Mutating a nanobody against an Aeromonas DUF3168 domain-containing protein

Target, the Aeromonas DUF3168 domain-containing protein: MIEAAIIKTIKTCYSNAYLGFLPEGTSNGVVVSVLSTRALPLLKRTELRRRDAIINLKIFGASVIEAKDIQHKLMRLFDGVKIDVDARGYRYEMVINVVNANDMFLGTDKFSQLDISVIYYEYPII

Starting nanobody (each chain is numbered sequentially): DVQLVESGGGLVQPGGSLRLSCAASGRPVSDLTMGWFRQAPGKEREFVVAIISDGATIDAVSLEGRFTISRDNAKNTVYLQINSLRPEDTAVYYCASKDATSEPVLTQPDGFDYWGQGTLVTVSS

Structure prediction before any mutation:
């Protein structure tokens, strides 16, 4: 699943990255979720299906400054990169851009967030 | 401490290819994030490509896939293969390393702890 590849990439600069929600007993970290996904039609018989995803990163820090620092790290990591990575038995070839950044500090849930566009192929590892 | 020595730079023709080497000592390259950066005259140091300890790679999209990193653990060396060379690729190329567990961003120069001296690549028109 593409979220595993994204989590693995986040962990190159921030260790507390999680799928879907923060674990019990954890108050800080980056939560990865898919907002949307689609598969593009195959153009050639031998090509794997190209996929587009919009992935949301919710960033919970111990302070506003910490959450913003993590947000800026992830913006610098993901904007305009091609990433080749193995995760959970699949190889991912991904092209990633940052498409939105905002914050929610005025509600009961306080976080920074980042949306990334991920265009990718997924290959089984033998 | 890690020491890095780049080699393989030189004068090349447009459309040509070149392979740069970075020999590492002090720690196995398989335990590090290894990266290539470049600095053209009058410009800031620019991220090219990196390989992390498990073999995953991260490339700058702006370089159009012309730059490929590889690693030979037995020789403790990383390589940069540069294809379809253009005059704008003229720069000093730097090898750099960071601890695989450190938190600085691997696409930024300030994320790396150890640097080589650089090797000059000149693409003549």
């Amino acid at each position: 699943m593409i979220e595993a590849a994204i989590i693995k990439t986040i962990k190159t600069c921030y260790s507390n990255a999680y799928l879907g929600f923060l674990p019990e007993g954890t108050s800080n970290g980056v939560v990865v979720s898919v907002l949307s996904t689609r598969a593009l039609p195959l153009l050639k018989r031998t090509e794997l299906r190209r996929r587009d995803a919009i992935i949301n990163l919710k960033i919970f820090g111990a302070s506003v400054i910490e959450a913003k620092d993590i947000q800026h790290k992830l913006m610098r990591l993901f904007d305009g990169v091609k990433i080749d990575v193995d995760a959970r038995g699949y190889r991912y070839e991904m092209v990633i851009n940052v498409v939105n950044a905002n914050d929610m500090f005025l509600g009961t849930d306080k976080f920074s967030q980042l949306d990334i566009s991920v265009i990718y192929y997924e290959y089984p590892i033998i | 401490d890690v020491q890095l020595v780049e080699s393989g730079g030189g004068l090349v023709q447009p459309g040509g290819s070149l392979r740069l080497s970075c020999a590492a000592s002090g720690r196995p390259v398989s335990d590090l994030t290894m990266g290539w950066f470049r600095q053209a005259p009058g410009k800031e140091r620019e991220f090219v490509v990196a390989i992390i300890s498990d073999g995953a790679t991260i490339d700058a999209v702006s370089l159009e896939g012309r730059f490929t990193i590889s690693r030979d653990n037995a020789k403790n060396t990383v390589y940069l293969q540069i294809n379809s060379l253009r005059p704008e690729d003229t720069a000093v190329y730097y090898c750099a390393s960071k601890d695989a567990t450190s938190e600085p961003v691997l696409t930024q120069p300030d994320g790396f702890d150890y640097w080589g001296q650089g090797t000059l690549v000149t693409v003549s028109s």

All structures and effects on binding here were computed, not measured in an experiment.

1. The first candidate combined p.Glu103Ala and p.Pro104Leu in CDR3. Glu103 had packed against target Cys13 and held Lys73 through a salt bridge and a backbone hydrogen bond, while Pro104 only grazed target Thr12 and Cys13. The variant was predicted to bind more strongly, and it became the baseline, the best design so far and the parent of the next candidate. Ala103 kept only the backbone bond, and Leu104 remained peripheral. Elsewhere, binder Thr57 gained a hydrogen bond to target Asp84, binder Lys98 gained one to the Thr12 backbone, and binder Ile52 left Thr12. Neither mutation could yet be credited alone.

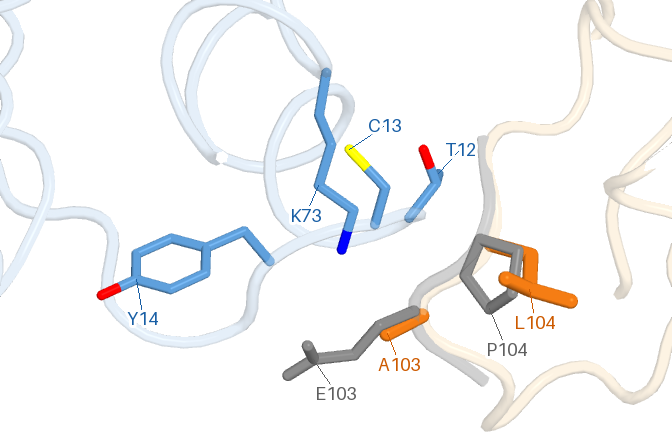
Mutations p.Glu103Ala and p.Pro104Leu (old side chains gray, new ones orange) beside target Thr12, Cys13, Tyr14 and Lys73 (blue). Each close-up shows one of several predicted models, with close polar atoms joined by dashes; the text counts only contacts that most of the models share.

2. Next came p.Ser102Val and p.Asp110Ser, also in CDR3. Ser102 had brushed target Thr12, and Asp110 had formed a salt bridge with target Arg76. Modeling suggested that the pair greatly loosened binding relative to the baseline, so it was dropped. No reliable pose emerged. Losing the charge opposite Arg76 or stiffening the loop with a branched valine could have contributed.

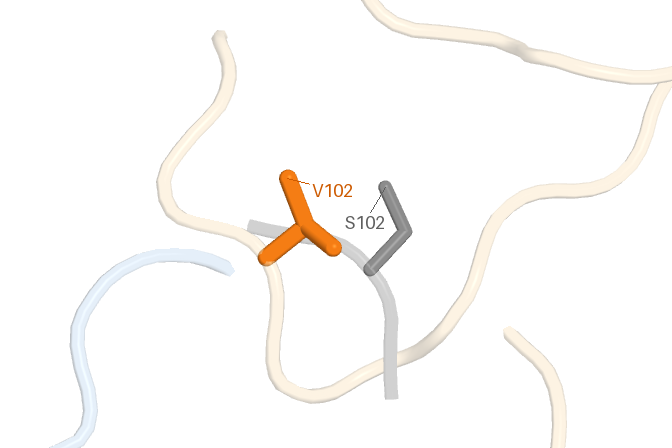
Mutation p.Ser102Val, with no target residue close enough to draw.

3. This candidate paired p.Ile58Pro in CDR2 with p.Lys98Leu in CDR3. Ile58 had rested on target Val81 and Ile83, and Lys98 had bonded to the target's Thr12 backbone. For this binder, the mutations were predicted to hinder binding severely and were discarded. The complex could not be modeled confidently. Proline may have distorted the stretch running alongside the target's strand, and leucine could not supply lysine's hydrogen bond.

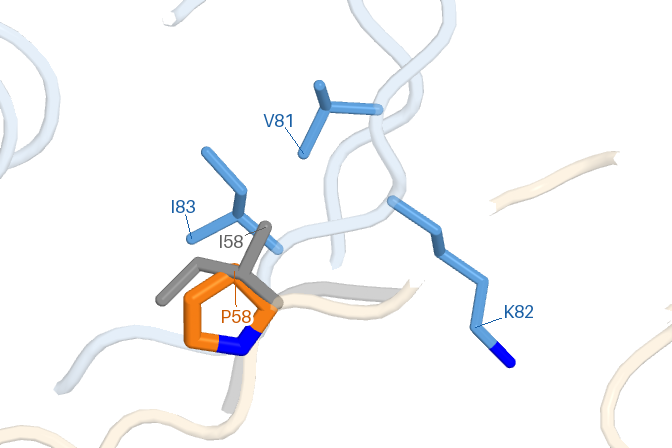
Mutation p.Ile58Pro beside target Val81, Lys82 and Ile83.

4. The single mutation p.Ala56Phe replaced a small CDR2 residue that had touched target Val85. The variant was expected to bind less strongly, leaving the baseline in place. Phe56 kept Val85 and also reached target Ile83 on the strand and Lys8 and Thr12 on a helix. That wider packing did not explain the loss.

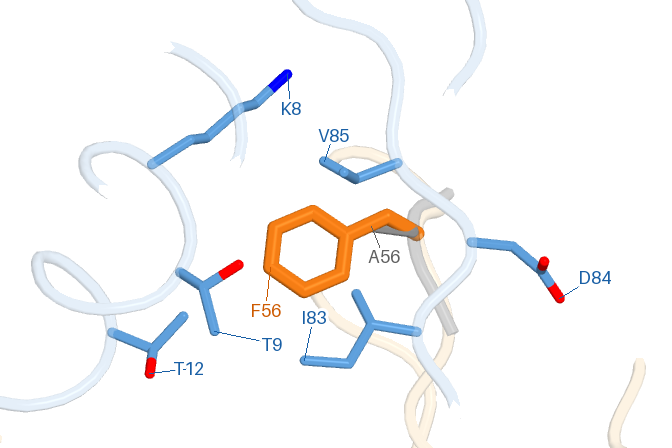
Mutation p.Ala56Phe among target Lys8, Thr9, Thr12, Ile83, Asp84 and Val85.

5. Here p.Ile58Val accompanied p.Lys98Phe, again changing the partner of target Val81 and Ile83 and the donor to target Thr12. The modeled complex suggested much looser binding than the baseline's, and neither was kept. Val58 touched the same residues, whereas Phe98 found no stable partner. Thinner hydrophobic packing, the missing hydrogen bond or a ring disturbing the base of CDR3 might have been responsible.

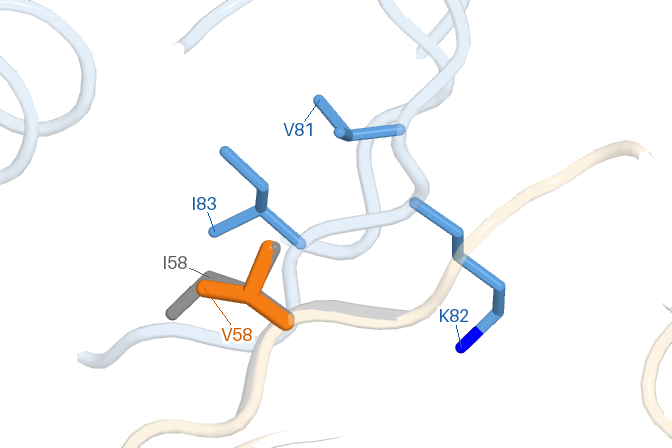
Mutation p.Ile58Val beside target Val81, Lys82 and Ile83.

6. This candidate carried p.Asp59Gln in CDR2 and p.Asp110Glu in CDR3. Asp59 had paired its backbone with target Lys82 while lying near the similarly charged target Asp84, and Asp110 had bridged to target Arg76. The pair was predicted to be roughly binding-neutral, so the baseline stood. Gln59 retained the backbone bond, shed the charge and packed on Lys82. Glu110 made no lasting contact, and binder Thr57 lost its added bond to Asp84. Gains and losses may have canceled.

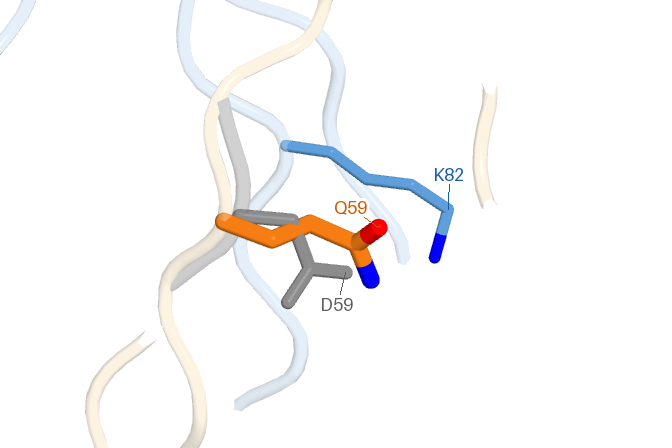
Mutation p.Asp59Gln beside target Lys82.

7. Mutation p.Ala56Phe was combined with p.Thr107Asn in CDR3. Ala56 had contacted target Val85, and Thr107 had hydrogen-bonded to the backbone of target Arg76. The variant was computed to bind far less strongly and was set aside. Phe56 spread over target Lys8, Thr9, Thr12, Ile83 and Val85, while Asn107 bonded to the Arg76 and Leu77 backbones and packed on Leu77. However, binder Thr57 and Lys98 lost the bonds gained in candidate 1. The larger drop than with Phe56 alone suggested that asparagine fitted poorly despite its contacts.

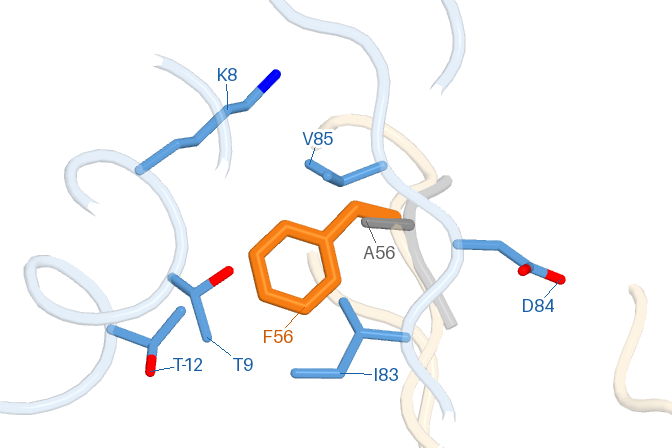
Mutation p.Ala56Phe near target Lys8, Thr9, Thr12, Ile83 and Val85.

8. The reversion p.Ala103Glu came with p.Val105Pro. Ala103 had offered a backbone bond to target Lys73, and Val105 had nestled against the target helix at Lys73, Arg76 and Leu77. The model suggested that the pair loosened binding, and the baseline was retained. Glu103 reached target Cys13, Tyr14 and Ser15, but Pro105 merely skimmed Cys13 and Lys73. Binder Ile52 regained Thr12, while Thr57 lost its added bond to Asp84. The vacated helix surface seemed the likelier cost.

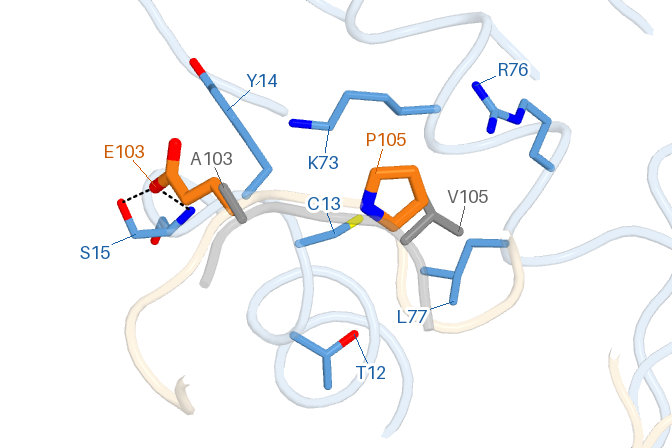
Mutations p.Ala103Glu and p.Val105Pro near target Cys13, Tyr14, Ser15, Lys73, Arg76 and Leu77.

9. Then p.Ala103Glu was tried alone, replacing the alanine whose backbone bonded to target Lys73. For this binder, it was predicted to help binding and became the baseline. Glu103 kept that bond, packed on target Cys13 and Tyr14, and hydrogen-bonded to both the side chain and backbone of Ser15. Binder Ile52 also returned to Thr12. Glutamate's length and polar tip apparently suited this target loop. The result implicated Pro105 in candidate 8 and, since only Leu104 now differed from the start, credited p.Pro104Leu with the first gain.

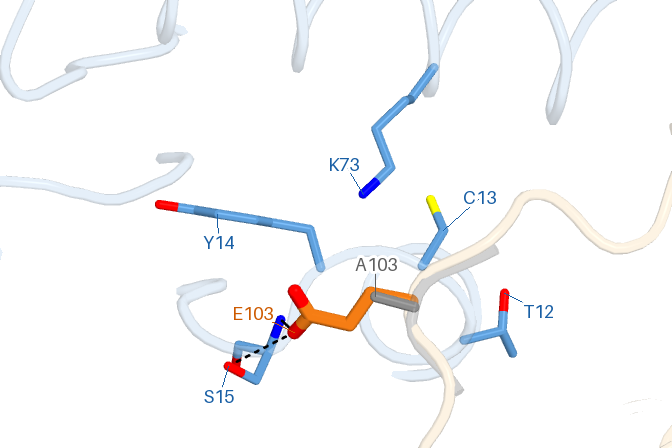
Mutation p.Ala103Glu beside target Thr12, Cys13, Tyr14, Ser15 and Lys73.

10. This candidate joined p.Asp54Ser in CDR2 to p.Gln108Arg in CDR3. Asp54 had formed a salt bridge with target Lys8, and Gln108 had lain against target Arg76. The variant was predicted to bind much less strongly and was not kept. Without a dependable pose, the reason remained a guess, but both mutations made the binder more positive opposite positive target residues.

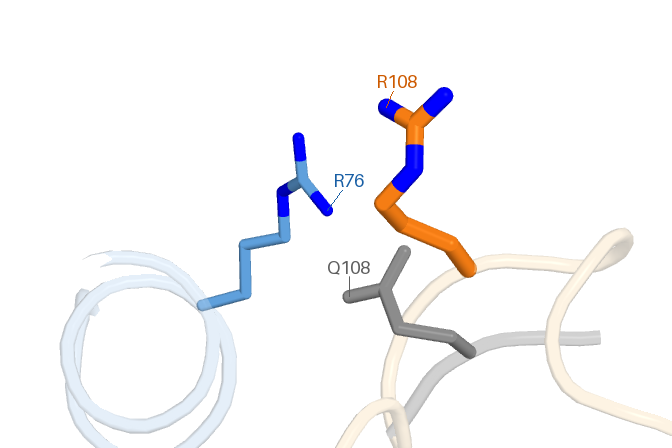
Mutation p.Gln108Arg beside target Arg76.

11. Next were p.Ile58Leu and p.Thr107Val. Ile58 had covered target Val81 and Ile83, and Thr107 had bonded to the target's Arg76 backbone. Modeling suggested that they loosened binding sharply, and the baseline remained. No convincing complex was obtained. Valine matched threonine's shape but lacked its hydroxyl, and leucine lacked the beta-branching that favors an extended strand. Either could have mattered.

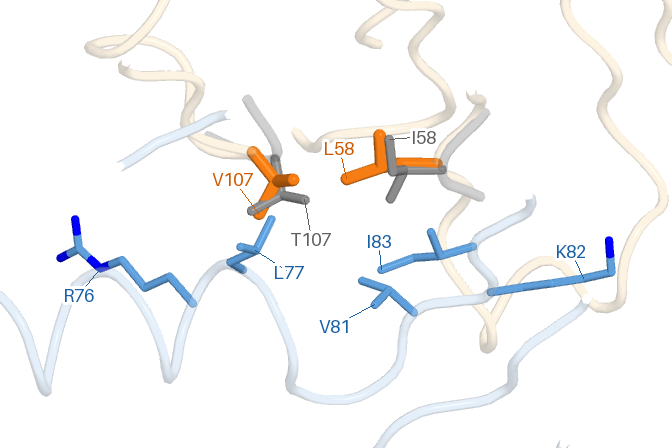
Mutations p.Ile58Leu and p.Thr107Val near target Arg76, Leu77, Val81, Lys82 and Ile83.

12. Mutations p.Leu106Asn and p.Asp110Tyr both fell in CDR3. Leu106 had packed between target Thr12 and Leu77, while Asp110 only grazed target Arg76 in this baseline. The pair was predicted to hinder binding greatly and was rejected. The binder's placement became uncertain, perhaps because a polar amide suited that nonpolar spot poorly, or because tyrosine brought bulk and removed a charge.

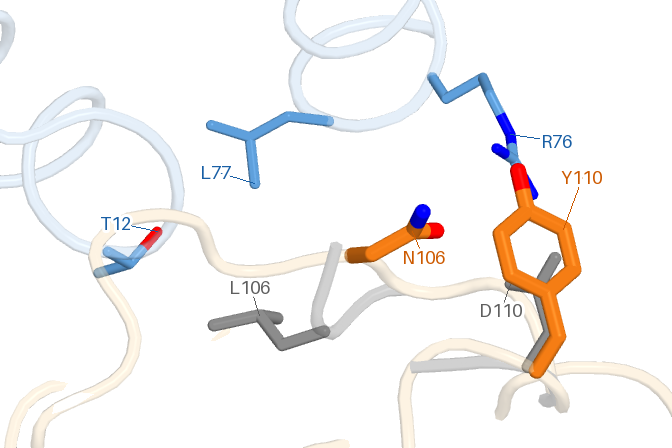
Mutations p.Leu106Asn and p.Asp110Tyr, overlaid on the baseline's pose, with target Thr12, Arg76 and Leu77.

13. Mutation p.Ala56Phe was tested on the updated baseline, where Ala56 still touched target Val85. The variant was expected to bind less strongly and was not adopted. Phe56 again packed on target Lys8, Thr12, Ile83 and Val85, while binder Ile52 and Lys98 lost hold of Thr12. In this setting, the ring may have gained its contacts at their expense.

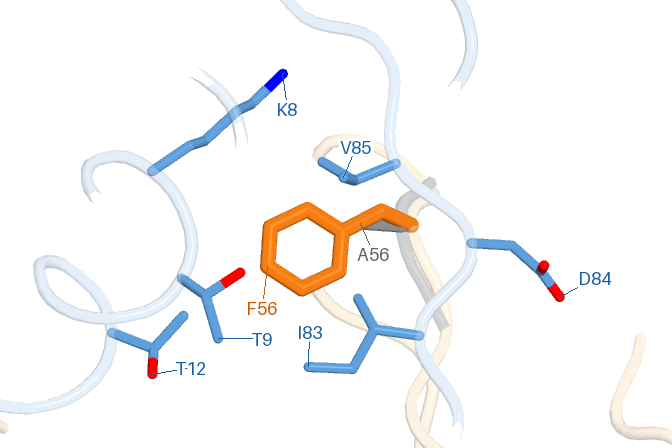
Mutation p.Ala56Phe facing target Lys8, Thr12, Ile83 and Val85.

14. Mutation p.Thr57Pro changed a CDR2 residue whose backbone had hydrogen-bonded to that of target Asp84. The model suggested far looser binding than the baseline's, so threonine stayed. No trustworthy pose was found. Proline has no backbone NH and restricts chain geometry, so it likely disrupted the pairing with the target's strand.

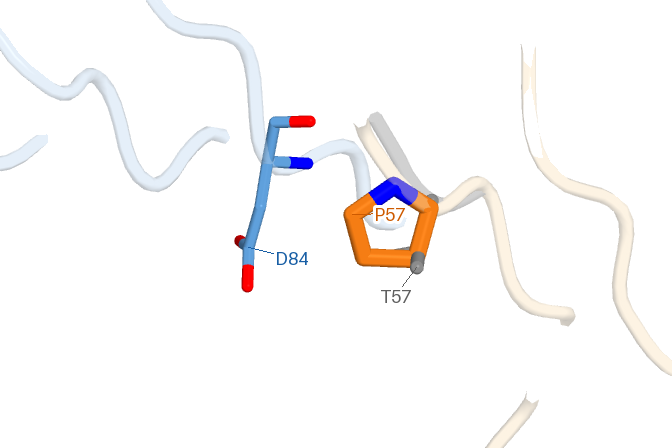
Mutation p.Thr57Pro beside target Asp84.

15. This candidate combined p.Ile52Asn in CDR2 with the reversion p.Leu104Pro. Ile52 had packed on target Thr12, and Leu104 had lightly touched Thr12 and Cys13. For this binder, the pair was predicted to hinder binding badly and was dropped. Asn52 scarcely met Thr12, Pro104 only brushed Cys13, and binder Lys98 and Glu103 lost their bonds to Thr12 and Lys73, respectively. Proline may have held CDR3 in a less suitable shape, consistent with leucine's earlier benefit, though Asn52 could have shared the blame.

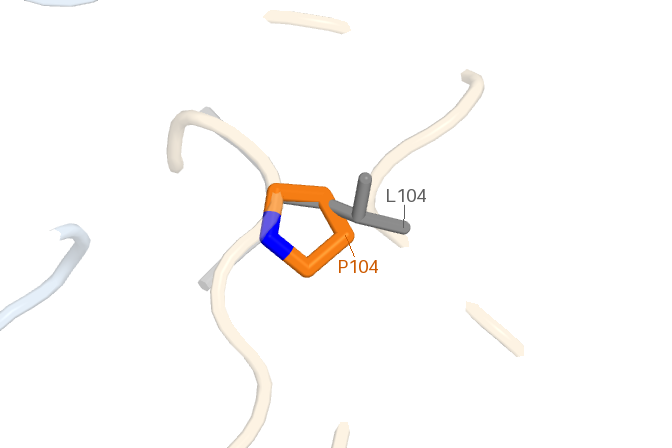
Mutation p.Leu104Pro, with no target residue near enough to show.

16. Here p.Ala56Phe was paired with p.Asp59Ile. Ala56 had touched target Val85, and Asp59 had bonded to the target's Lys82 backbone near the negative Asp84. The variant was computed to bind more strongly and became the baseline. Phe56 covered target Lys8, Thr12, Ile83 and Val85, while Ile59 kept the backbone bond and packed on Lys82. In the binder's framework, Val61 traded Lys82 for target Val95, and Glu64 met Lys82. Binder Ile52 left Thr12, and Asp54 lost its salt bridge to Lys8. Because Phe56 alone had hurt this same baseline, Ile59 made the difference, perhaps by replacing a repulsive charge with a strand-favoring hydrophobic side chain. Ile59 was never tried alone, so whether Phe56 helped beside it remained unknown.

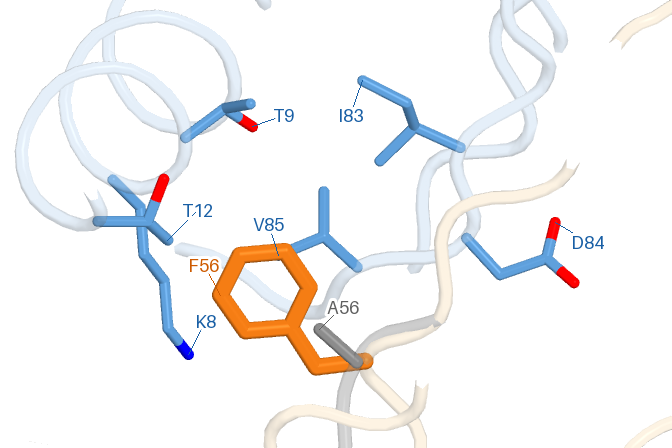
Mutation p.Ala56Phe with target Lys8, Thr12, Ile83, Asp84 and Val85.

Candidate 16 was the best overall. It carried p.Ala56Phe, p.Asp59Ile and p.Pro104Leu, had a confidently modeled interface and was predicted to bind far more strongly than the starting nanobody.

Final sequence: DVQLVESGGGLVQPGGSLRLSCAASGRPVSDLTMGWFRQAPGKEREFVVAIISDGFTIIAVSLEGRFTISRDNAKNTVYLQINSLRPEDTAVYYCASKDATSELVLTQPDGFDYWGQGTLVTVSS

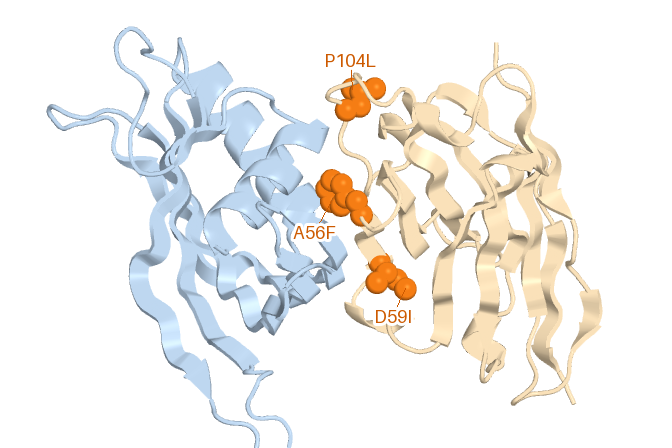
The whole final complex, with the target pale blue, the binder pale orange and the side chains that differ from the start as orange spheres.

The predictions favored a binder that gripped this target in two places. Along the target strand from Gly80 to Val85, they favored backbone pairing through binder positions 57, 59 and 61, with isoleucine at 58 over target Val81 and Ile83. At binder position 59, a hydrophobic residue against target Lys82 was preferred to an acid near Asp84. Phenylalanine at 56 came out ahead only alongside Ile59.

In the binder's CDR3, the predictions favored glutamate at 103 reaching the target's Cys13 to Ser15, leucine over proline at 104, and nonpolar Val105 and Leu106 against the target helices. The best design also surrounded target Arg76 with a hydroxyl at 107, an amide at 108 and an acid at 110.

The clearest things to avoid were proline at binder positions 57 and 105, and extra bulk added for contacts alone. Replacing binder Ile58, Lys98, Leu106 or Thr107, or adding positive charge near target Arg76, also looked unfavorable, although those mutations were tested only in pairs.